# Nanobody substitutions against the RNA-binding protein Hfq

The target is the RNA-binding protein Hfq: MKATYNIQDYFLNQLRKDSVPTTVFLISGYQLRGLIKSFDNFTVILESEGKQQLIYKHAISTFAPARNVTLYEQETETEEVTR

The starting nanobody, numbered sequentially along its chain, is: EVQLQASGGGLVQAGGSLRLSCAASGRTSSIYQVAWFRQAPGKEREFVTAIRWSDGSTSYTDSVKGRFTISRDNAKNTVYLEMNSLKPEDTAVYYCATLPAGGSTPSPFRRLYDYWGQGTQVTVSS

A model of the two together, with the target as the first chain:
């Protein structure tokens, strides 16, 4: 399958699905740490210590996950070498 | 938390039509996207089509475009798959699944979906 998808949505869904601890850097310089629980086009729900915060995406500069995520084609990986 | 029940499968001759239903219950407010996937014997579960719950925007895999139509009835918490011009290669177990997040386009990636219904068998005879 060709990758016709939104990279931001894919990245955030990976963090959500795998419960990757993530630091959210705000444009203000403030940092929030937690788990991405949900998101839409404009907002992200971050959960820390059982409490949720809705963060507007326009206030975010960076998502910094605690571990790397797969950015590409996990289900579309085909055999590298055909005989 | 979300329960999905797929139904409407059966045996049909090539060129025929079927309508599948996926009824959702439980915590339906967490549904952002609903998709149909299918799995033929010996193959991986593959994306067929998806619909975004809020505005009804859709995505289709190329092999079903023009033949299949996904739709929703929000009042019944139900998604439908109208399958027309069926071919033997459409034979598979069809699964519906939900994704509790996402923004711009329905996702084709099966690993991202949290809740899955039991499948319904579609068999297309030649």
């Amino acid at each position: 399958m060709k990758a016709t998808y939104n990279i931001q949505d894919y990245f955030l869904n990976q963090l959500r699905k795998d419960s990757v601890p993530t630091t959210v850097f705000l444009i203000s310089g403030y940092q929030l740490r937690g788990l991405i629980k949900s998101f839409d086009n404009f907002t992200v729900i971050l959960e820390s210590e059982g409490k949720q915060q809705l963060i507007y995406k326009h206030a975010i500069s960076t998502f910094a996950p605690a571990r790397n995520v797969t950015l590409y084609e996990q289900e579309t990986e085909t055999e590298e070498v055909t005989r | 938390e979300v329960q999905l029940q797929a139904s409407g499968g059966g045996l049909v001759q090539a060129g025929g039509s079927l309508r599948l239903s996926c009824a959702a219950s439980g915590r339906t407010s967490s549904i952002y996207q609903v998709a149909w996937f299918r799995q033929a014997p010996g193959k991986e579960r593959e994306f067929v089509t998806a619909i975004r719950w809020s505005d009804g925007s859709t995505s289709y895999t190329d092999s079903v475009k023009g033949r299949f139509t996904i739709s929703r009835d929000n009042a019944k918490n139900t998604v439908y798959l109208e399958m027309n011009s069926l071919k033997p290669e459409d034979t598979a177990v069809y699964y519906c699944a939900t994704l509790p997040a996402g923004g711009s386009t329905p996702s084709p990636f099966r690993r991202l979906y949290d809740y899955w219904g039991q499948g319904t068998q579609v068999t297309v005879s030649s």

All structures and binding effects described here were computed, and none was measured.

## 1. Mutant G103E

Gly103, in the binder's CDR3 loop, made a backbone hydrogen bond to target Asp9. With glutamate there, predicted affinity stayed about level, and the starting design remained the current lead.

The pose shifted, and Glu103 packed against target Asp9 and Phe39 and hydrogen-bonded to Asn13. Binder Asp62 gained contact with target Met1, while binder Ala101 lost target Ser38. Repulsion between Glu103 and Asp9 may have offset the gains.

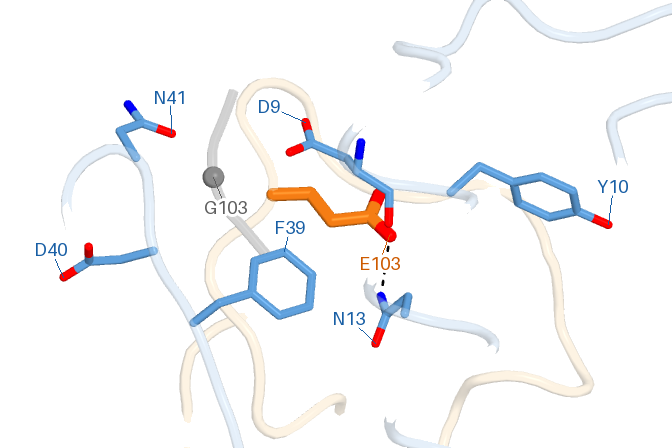
G103E near target Asp9, Asn13 and Phe39, with the old side chain gray, the new one orange and target residues blue. In every panel, a dashed line is a polar contact in that particular model; some don't hold up in repeat predictions, and the text doesn't count them.

## 2. Mutant A101P

Ala101 in CDR3 rested against target Ser38 and Phe39. The modelled interface deteriorated with proline in its place, and no reliable pose emerged. Proline restricts the backbone, so it may have disturbed the hydrogen bonds that the binder's flanking Pro100 and Gly102 made to those same target residues.

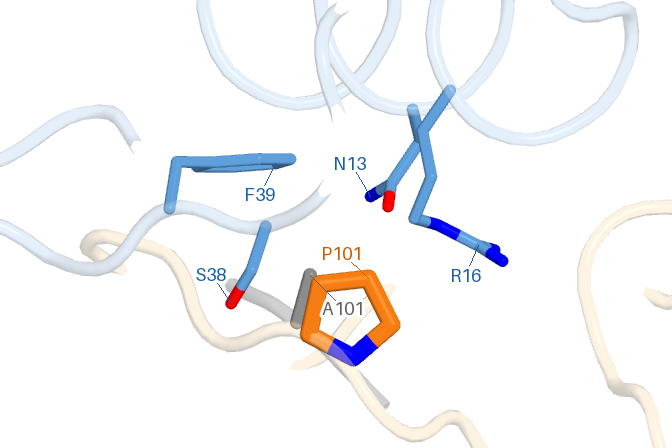
A101P beside target Arg16, Ser38 and Phe39.

## 3. Mutant Y32S

Tyr32 in CDR1 only grazed target Ser38, Phe39 and Asp40. Shrinking it to serine made little difference to computed binding, and the substitution was not kept. Ser32 had no lasting contact with Hfq, which suggests that the ring had contributed little.

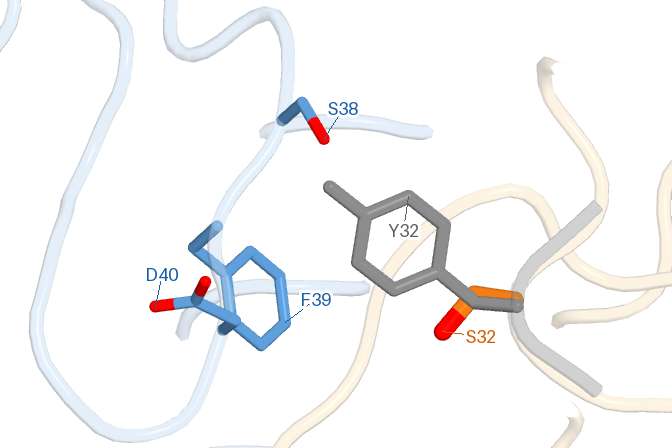
Y32S near target Ser38, Phe39 and Asp40.

## 4. Mutant G103L

Leucine replaced binder Gly103, whose backbone bonded to target Asp9. This mutant underperformed in silico and could not be placed on Hfq with confidence. Since glutamate had been tolerated, size alone was an unlikely cause. Leucine may have crowded a largely polar spot without offering a hydrogen bond in return.

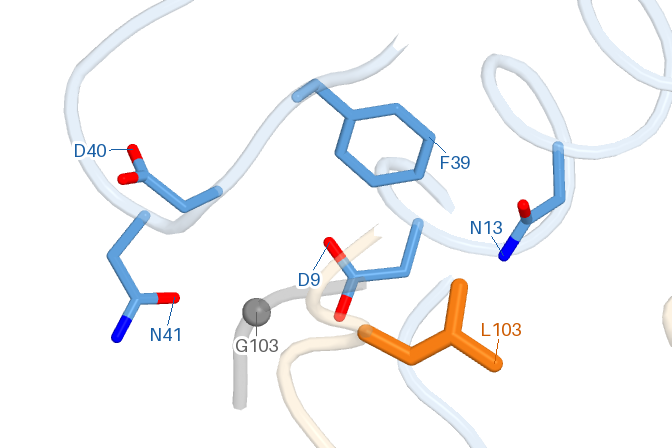
G103L laid onto the earlier design's pose, near target Asp9, Asn13 and Phe39.

## 5. Mutant F109N

Phe109 in CDR3 packed against target Tyr5 and Tyr10. Predicted affinity fell when it became asparagine, and the binding pose was uncertain. A small polar amide cannot cover tyrosine rings as a phenyl group does, so the substitution probably removed an aromatic anchor.

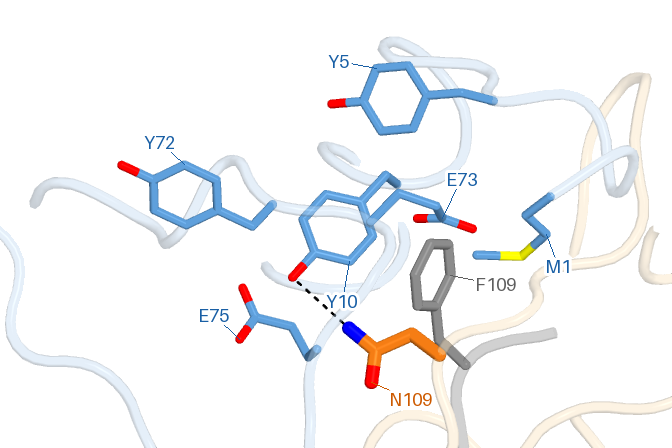
F109N with target Tyr5, Tyr10 and Tyr72.

## 6. Mutant A101I

Isoleucine took the place of binder Ala101, which lay against target Ser38 and Phe39. The result was inferior by the score, with no dependable pose. Although more hydrophobic surface might seem to suit a phenylalanine neighbour, the loop ran close to the target strand here and probably lacked room for a branched side chain.

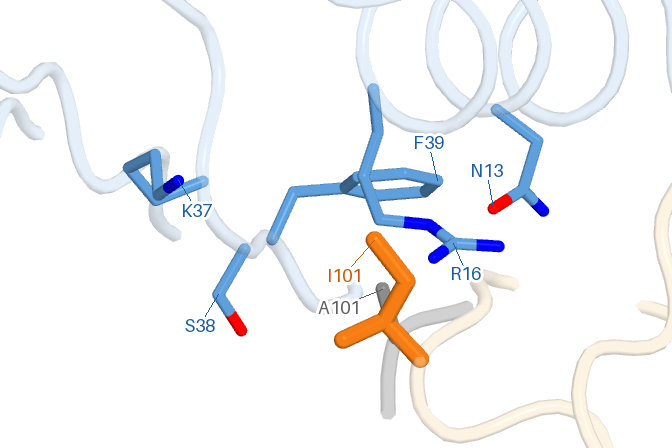
A101I beside target Lys37, Ser38 and Phe39.

## 7. Mutant P108R

Pro108 in CDR3 had no consistent contact with Hfq. Arginine there performed about equally in silico, leaving the current lead unchanged. The pose moved and Arg108 packed against target Thr4, but the added contact brought no net benefit.

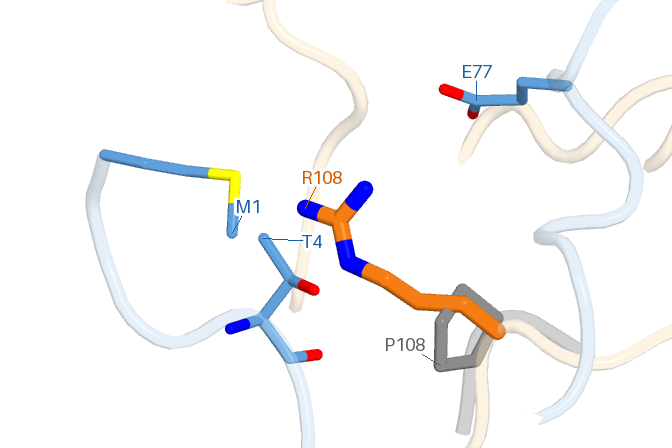
P108R near target Met1, Thr4 and Glu77.

## 8. Mutant Y113K

Tyr113 in CDR3 hydrogen-bonded to target Lys17 through its backbone. Computed binding dropped sharply with lysine, and no trustworthy pose was found. The contacts did not explain this, since lysine has the same backbone atoms. The ring may have supported the loop's shape, or positive charge may have been unwelcome in a segment facing target Arg16 and Lys17.

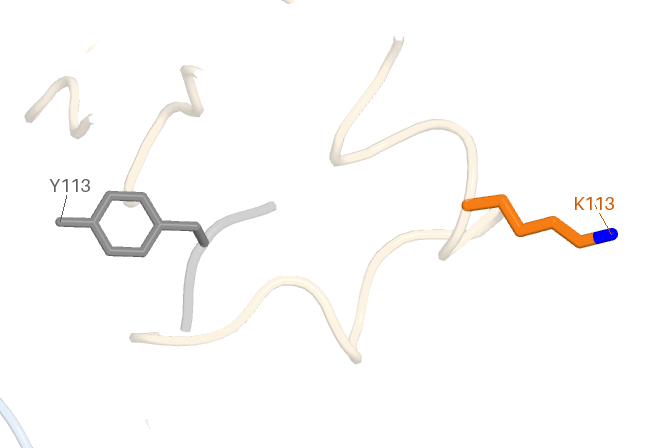
Y113K laid onto the earlier design's pose, with no target residue close enough to be drawn.

## 9. Mutant R52Q

Arg52 in CDR2, which just brushed target Asn41, was changed to glutamine. The modelled interface improved, and this mutant became the current lead.

Gln52 made no steady contact with Hfq. In CDR3, however, the backbone hydrogen bond of Gly103 switched from target Asp9 to Asn41, and Ala101 lost contact with target Ser38. The benefit was probably indirect, with the shorter, neutral side chain perhaps letting CDR3 settle differently.

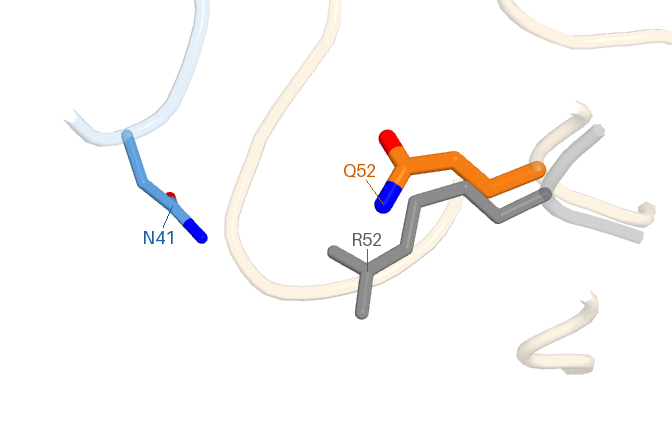
R52Q near target Asn41.

## 10. Mutant R111L

Arg111 in CDR3 hydrogen-bonded to target Gln14 and formed a salt bridge with Asp18. With leucine instead, predicted affinity fell below that of the current lead. Leu111 merely skimmed target Lys17. A hydrocarbon side chain could replace neither polar interaction on this helix, which likely explained the loss.

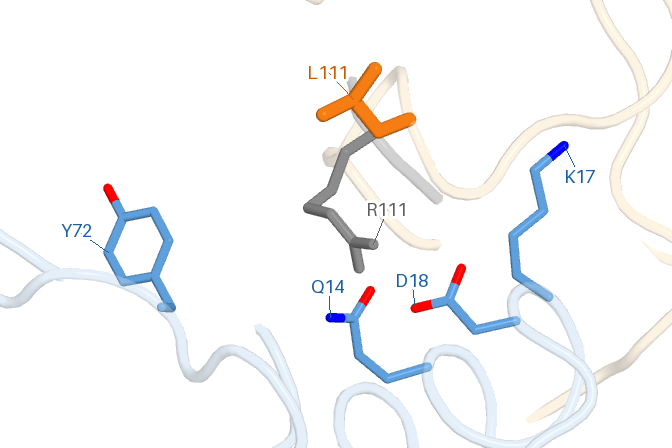
R111L facing target Gln14, Lys17 and Asp18.

## 11. Mutant Y32R

Binder Tyr32, now in faint contact with target Ser38 and Phe39, was replaced by arginine. The mutant was about even with the current lead by the score and was set aside. Like serine, arginine found no stable partner on Hfq, consistent with a peripheral position.

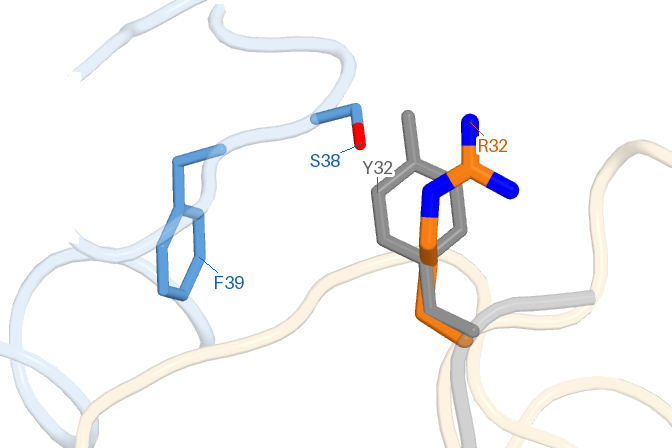
Y32R near target Ser38 and Phe39.

## 12. Mutant R111F

Phenylalanine was substituted for binder Arg111, the partner of target Gln14 and Asp18. Computed binding went down. Phe111 packed against target Tyr10, but this apparently could not repay the lost hydrogen bond and salt bridge. Together with the leucine mutant, it pointed to a need for positive charge or hydrogen bonding here.

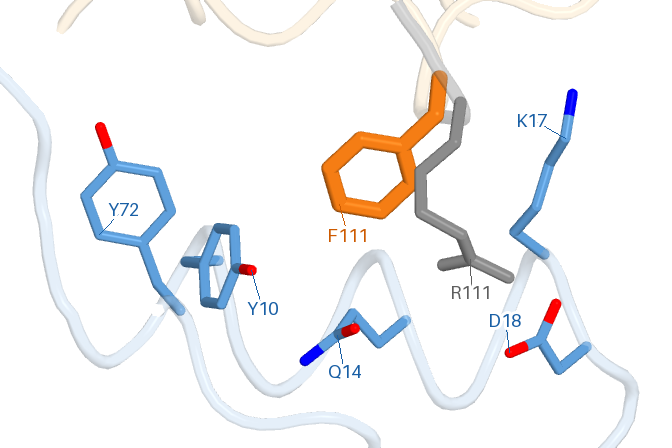
R111F among target Tyr10, Gln14 and Asp18.

## 13. Mutant A101E

In the current lead, binder Ala101 packed against target Phe39. The glutamate mutant underperformed badly in silico and gave no convincing pose. Proline, isoleucine and glutamate are all larger than alanine, so limited space was a plausible common cause. Burying a charge may have added to the cost.

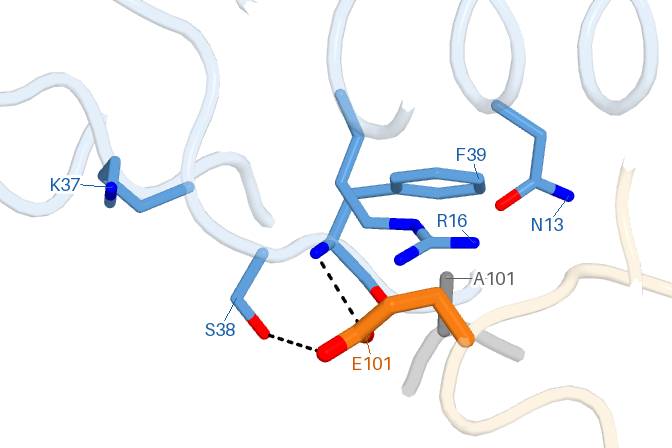
A101E beside target Arg16, Ser38 and Phe39.

## 14. Mutant L112E

Leu112 in CDR3 packed against target Tyr10 and Asn13, and its backbone bonded to Arg16. Glutamate left predicted affinity essentially unchanged and was not adopted.

Glu112 kept the backbone bond and the packing on Asn13, and added hydrogen bonds to target Asn13 and Gln14. Binder Phe109 also reached target Tyr72. Polar contacts seemed to stand in for the lost hydrophobic one.

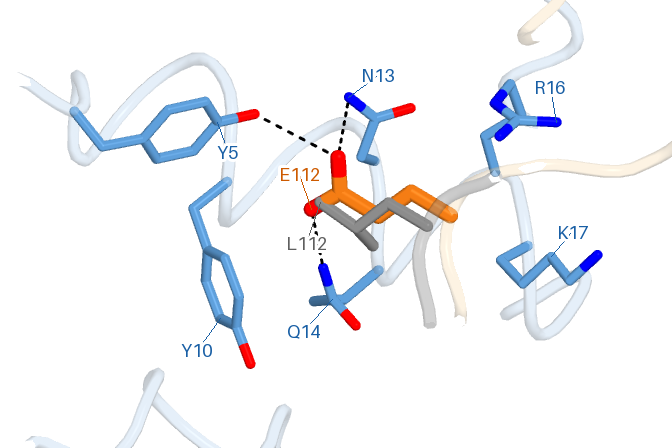
L112E with target Tyr10, Asn13, Gln14 and Arg16.

## 15. Mutant S104W

Ser104 in CDR3 hydrogen-bonded to target Asp9 through its side chain, and to Asp9 and Asn41 through its backbone. Predicted affinity rose with tryptophan, and S104W joined R52Q in the current lead.

Trp104 packed against target Asn6 and Asn41 and kept the backbone bond to Asp9. Binder Leu99 now packed on target Asn13 and binder Thr105 made a backbone bond to Asp9, though binder Gly103 lost its bond to Asn41. The broad indole ring probably covered enough surface to outweigh the lost hydrogen bonds.

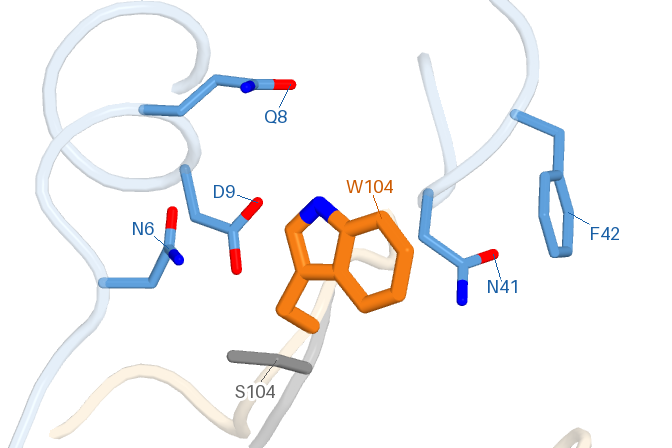
S104W among target Asn6, Asp9, Asn41 and Phe42.

## 16. Mutant L112D

Binder Leu112 now lay against target Tyr10, Asn13, Gln14 and Lys17, still with its backbone bonded to Arg16. Computed binding held roughly steady with aspartate, so the current lead kept leucine.

Asp112 retained only the Asn13 packing and the backbone bond. Binder Phe109 traded target Glu73 for Tyr72, binder Arg111 gained a backbone bond to target Lys17, and binder Leu99 lost target Asn13. The bond to Arg16, shared by every residue tried at 112, may have mattered more than the side chain.

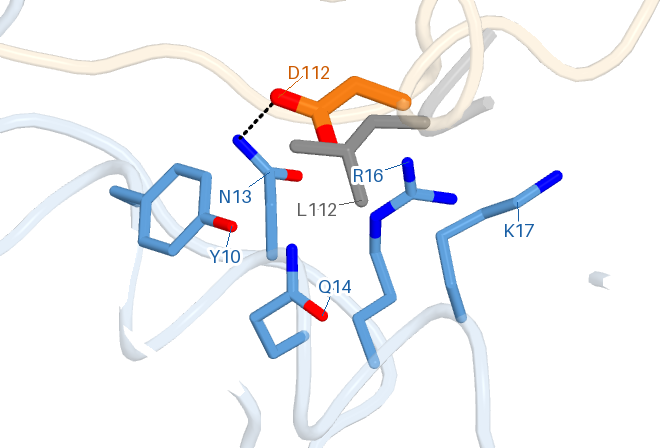
L112D with target Asn13, Arg16 and Lys17.

## 17. Mutant Y113R

Binder Tyr113, by now in only marginal contact with target Lys17, was changed to arginine. The mutant was far inferior by the score, and its pose was unresolved. Direct contacts again offered no explanation. Both lysine and arginine removed the ring and added positive charge, so those possible causes could not be separated.

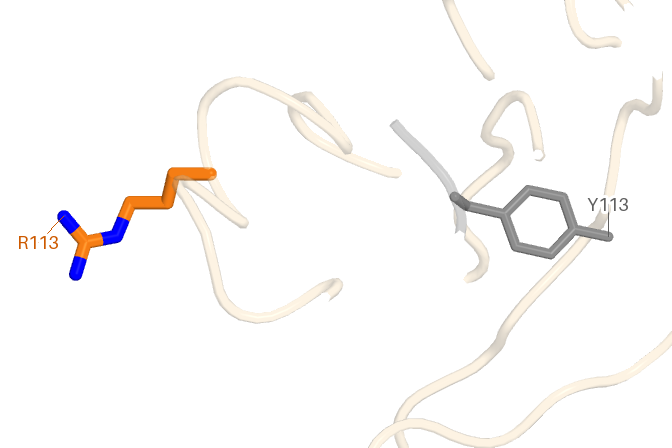
Y113R laid onto the earlier design's pose, where no target residue is near enough to be shown.

## 18. Mutant G103I

Binder Gly103 lightly touched target Asp9, Phe39, Asp40 and Asn41 in the current lead. With isoleucine, the modelled interface deteriorated severely and no credible pose remained. Like leucine, it offered bulk without the side-chain hydrogen bonding of glutamate, and branching next to the backbone may also have strained the loop.

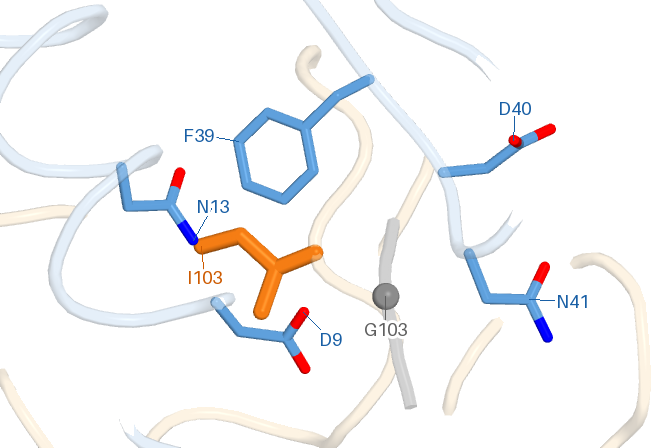
G103I laid onto the earlier design's pose, near target Asp9, Phe39 and Asn41.

## 19. Mutant S59N

Ser59 in CDR2 sat just within reach of target Ala3 and Thr4. The asparagine mutant outperformed the current lead in silico and was carried forward.

Asn59 hydrogen-bonded to the backbone of target Thr4. In CDR3, Trp104 added packing on target Phe42, and Thr105 on target Tyr5. The longer amide probably spanned a gap that serine could not, helping to hold the target's N-terminal segment.

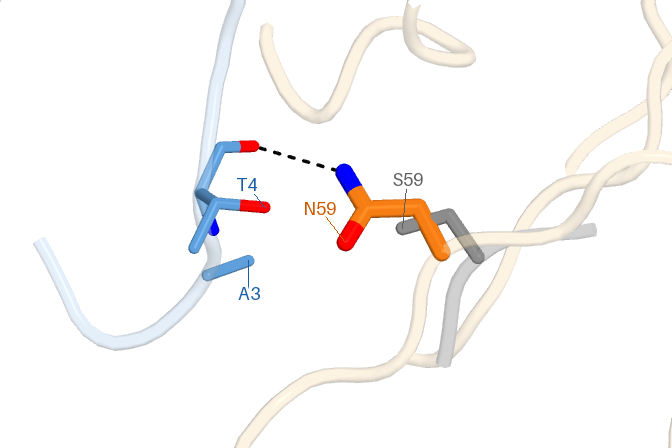
S59N beside target Ala3 and Thr4.

## What the predictions favor against Hfq

The best design combined R52Q, S59N and S104W. It was far superior to the start by the score, and its interface was predicted with confidence.

Its sequence is: EVQLQASGGGLVQAGGSLRLSCAASGRTSSIYQVAWFRQAPGKEREFVTAIQWSDGSTNYTDSVKGRFTISRDNAKNTVYLEMNSLKPEDTAVYYCATLPAGGWTPSPFRRLYDYWGQGTQVTVSS

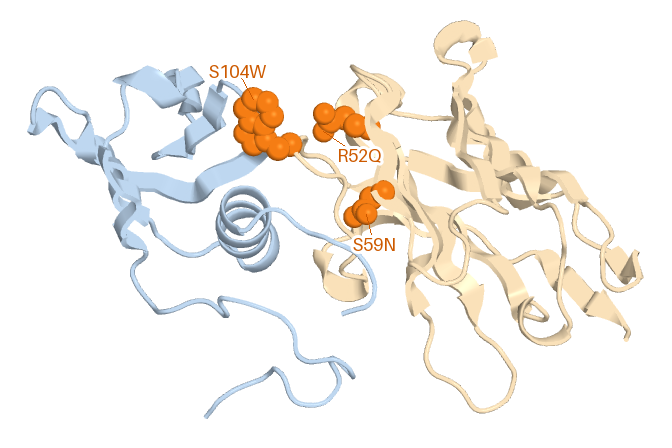
The final complex, with Hfq pale blue, the nanobody pale orange and side chains that differ from the start as orange spheres.

CDR3 carried most of the modelled interface. The predictions favor a small residue at binder position 101, where the backbones of Pro100 and Gly102 bond to target Ser38 and Phe39. They also favor aromatic rings at two sites: Trp104 against target Asn6, Asn41 and Phe42, and Phe109 against target Tyr5 and Tyr10.

Along the target helix, they favor keeping binder Arg111 paired with Gln14 and Asp18. The backbone bond from binder 112 to target Arg16 and the salt bridges from binder Asp114 to Arg16 and Lys17 also persisted, although position 114 was never varied. In CDR2, asparagine is preferred to serine at 59, where it reaches the backbone of target Thr4, and glutamine to arginine at 52.

Binder positions 32, 108 and 112 tolerated the substitutions tried, without gain. The predictions argue against enlarging Ala101, putting aliphatic bulk at 103, replacing Phe109 with a small polar residue, making 111 hydrophobic, or exchanging Tyr113 for a positive side chain.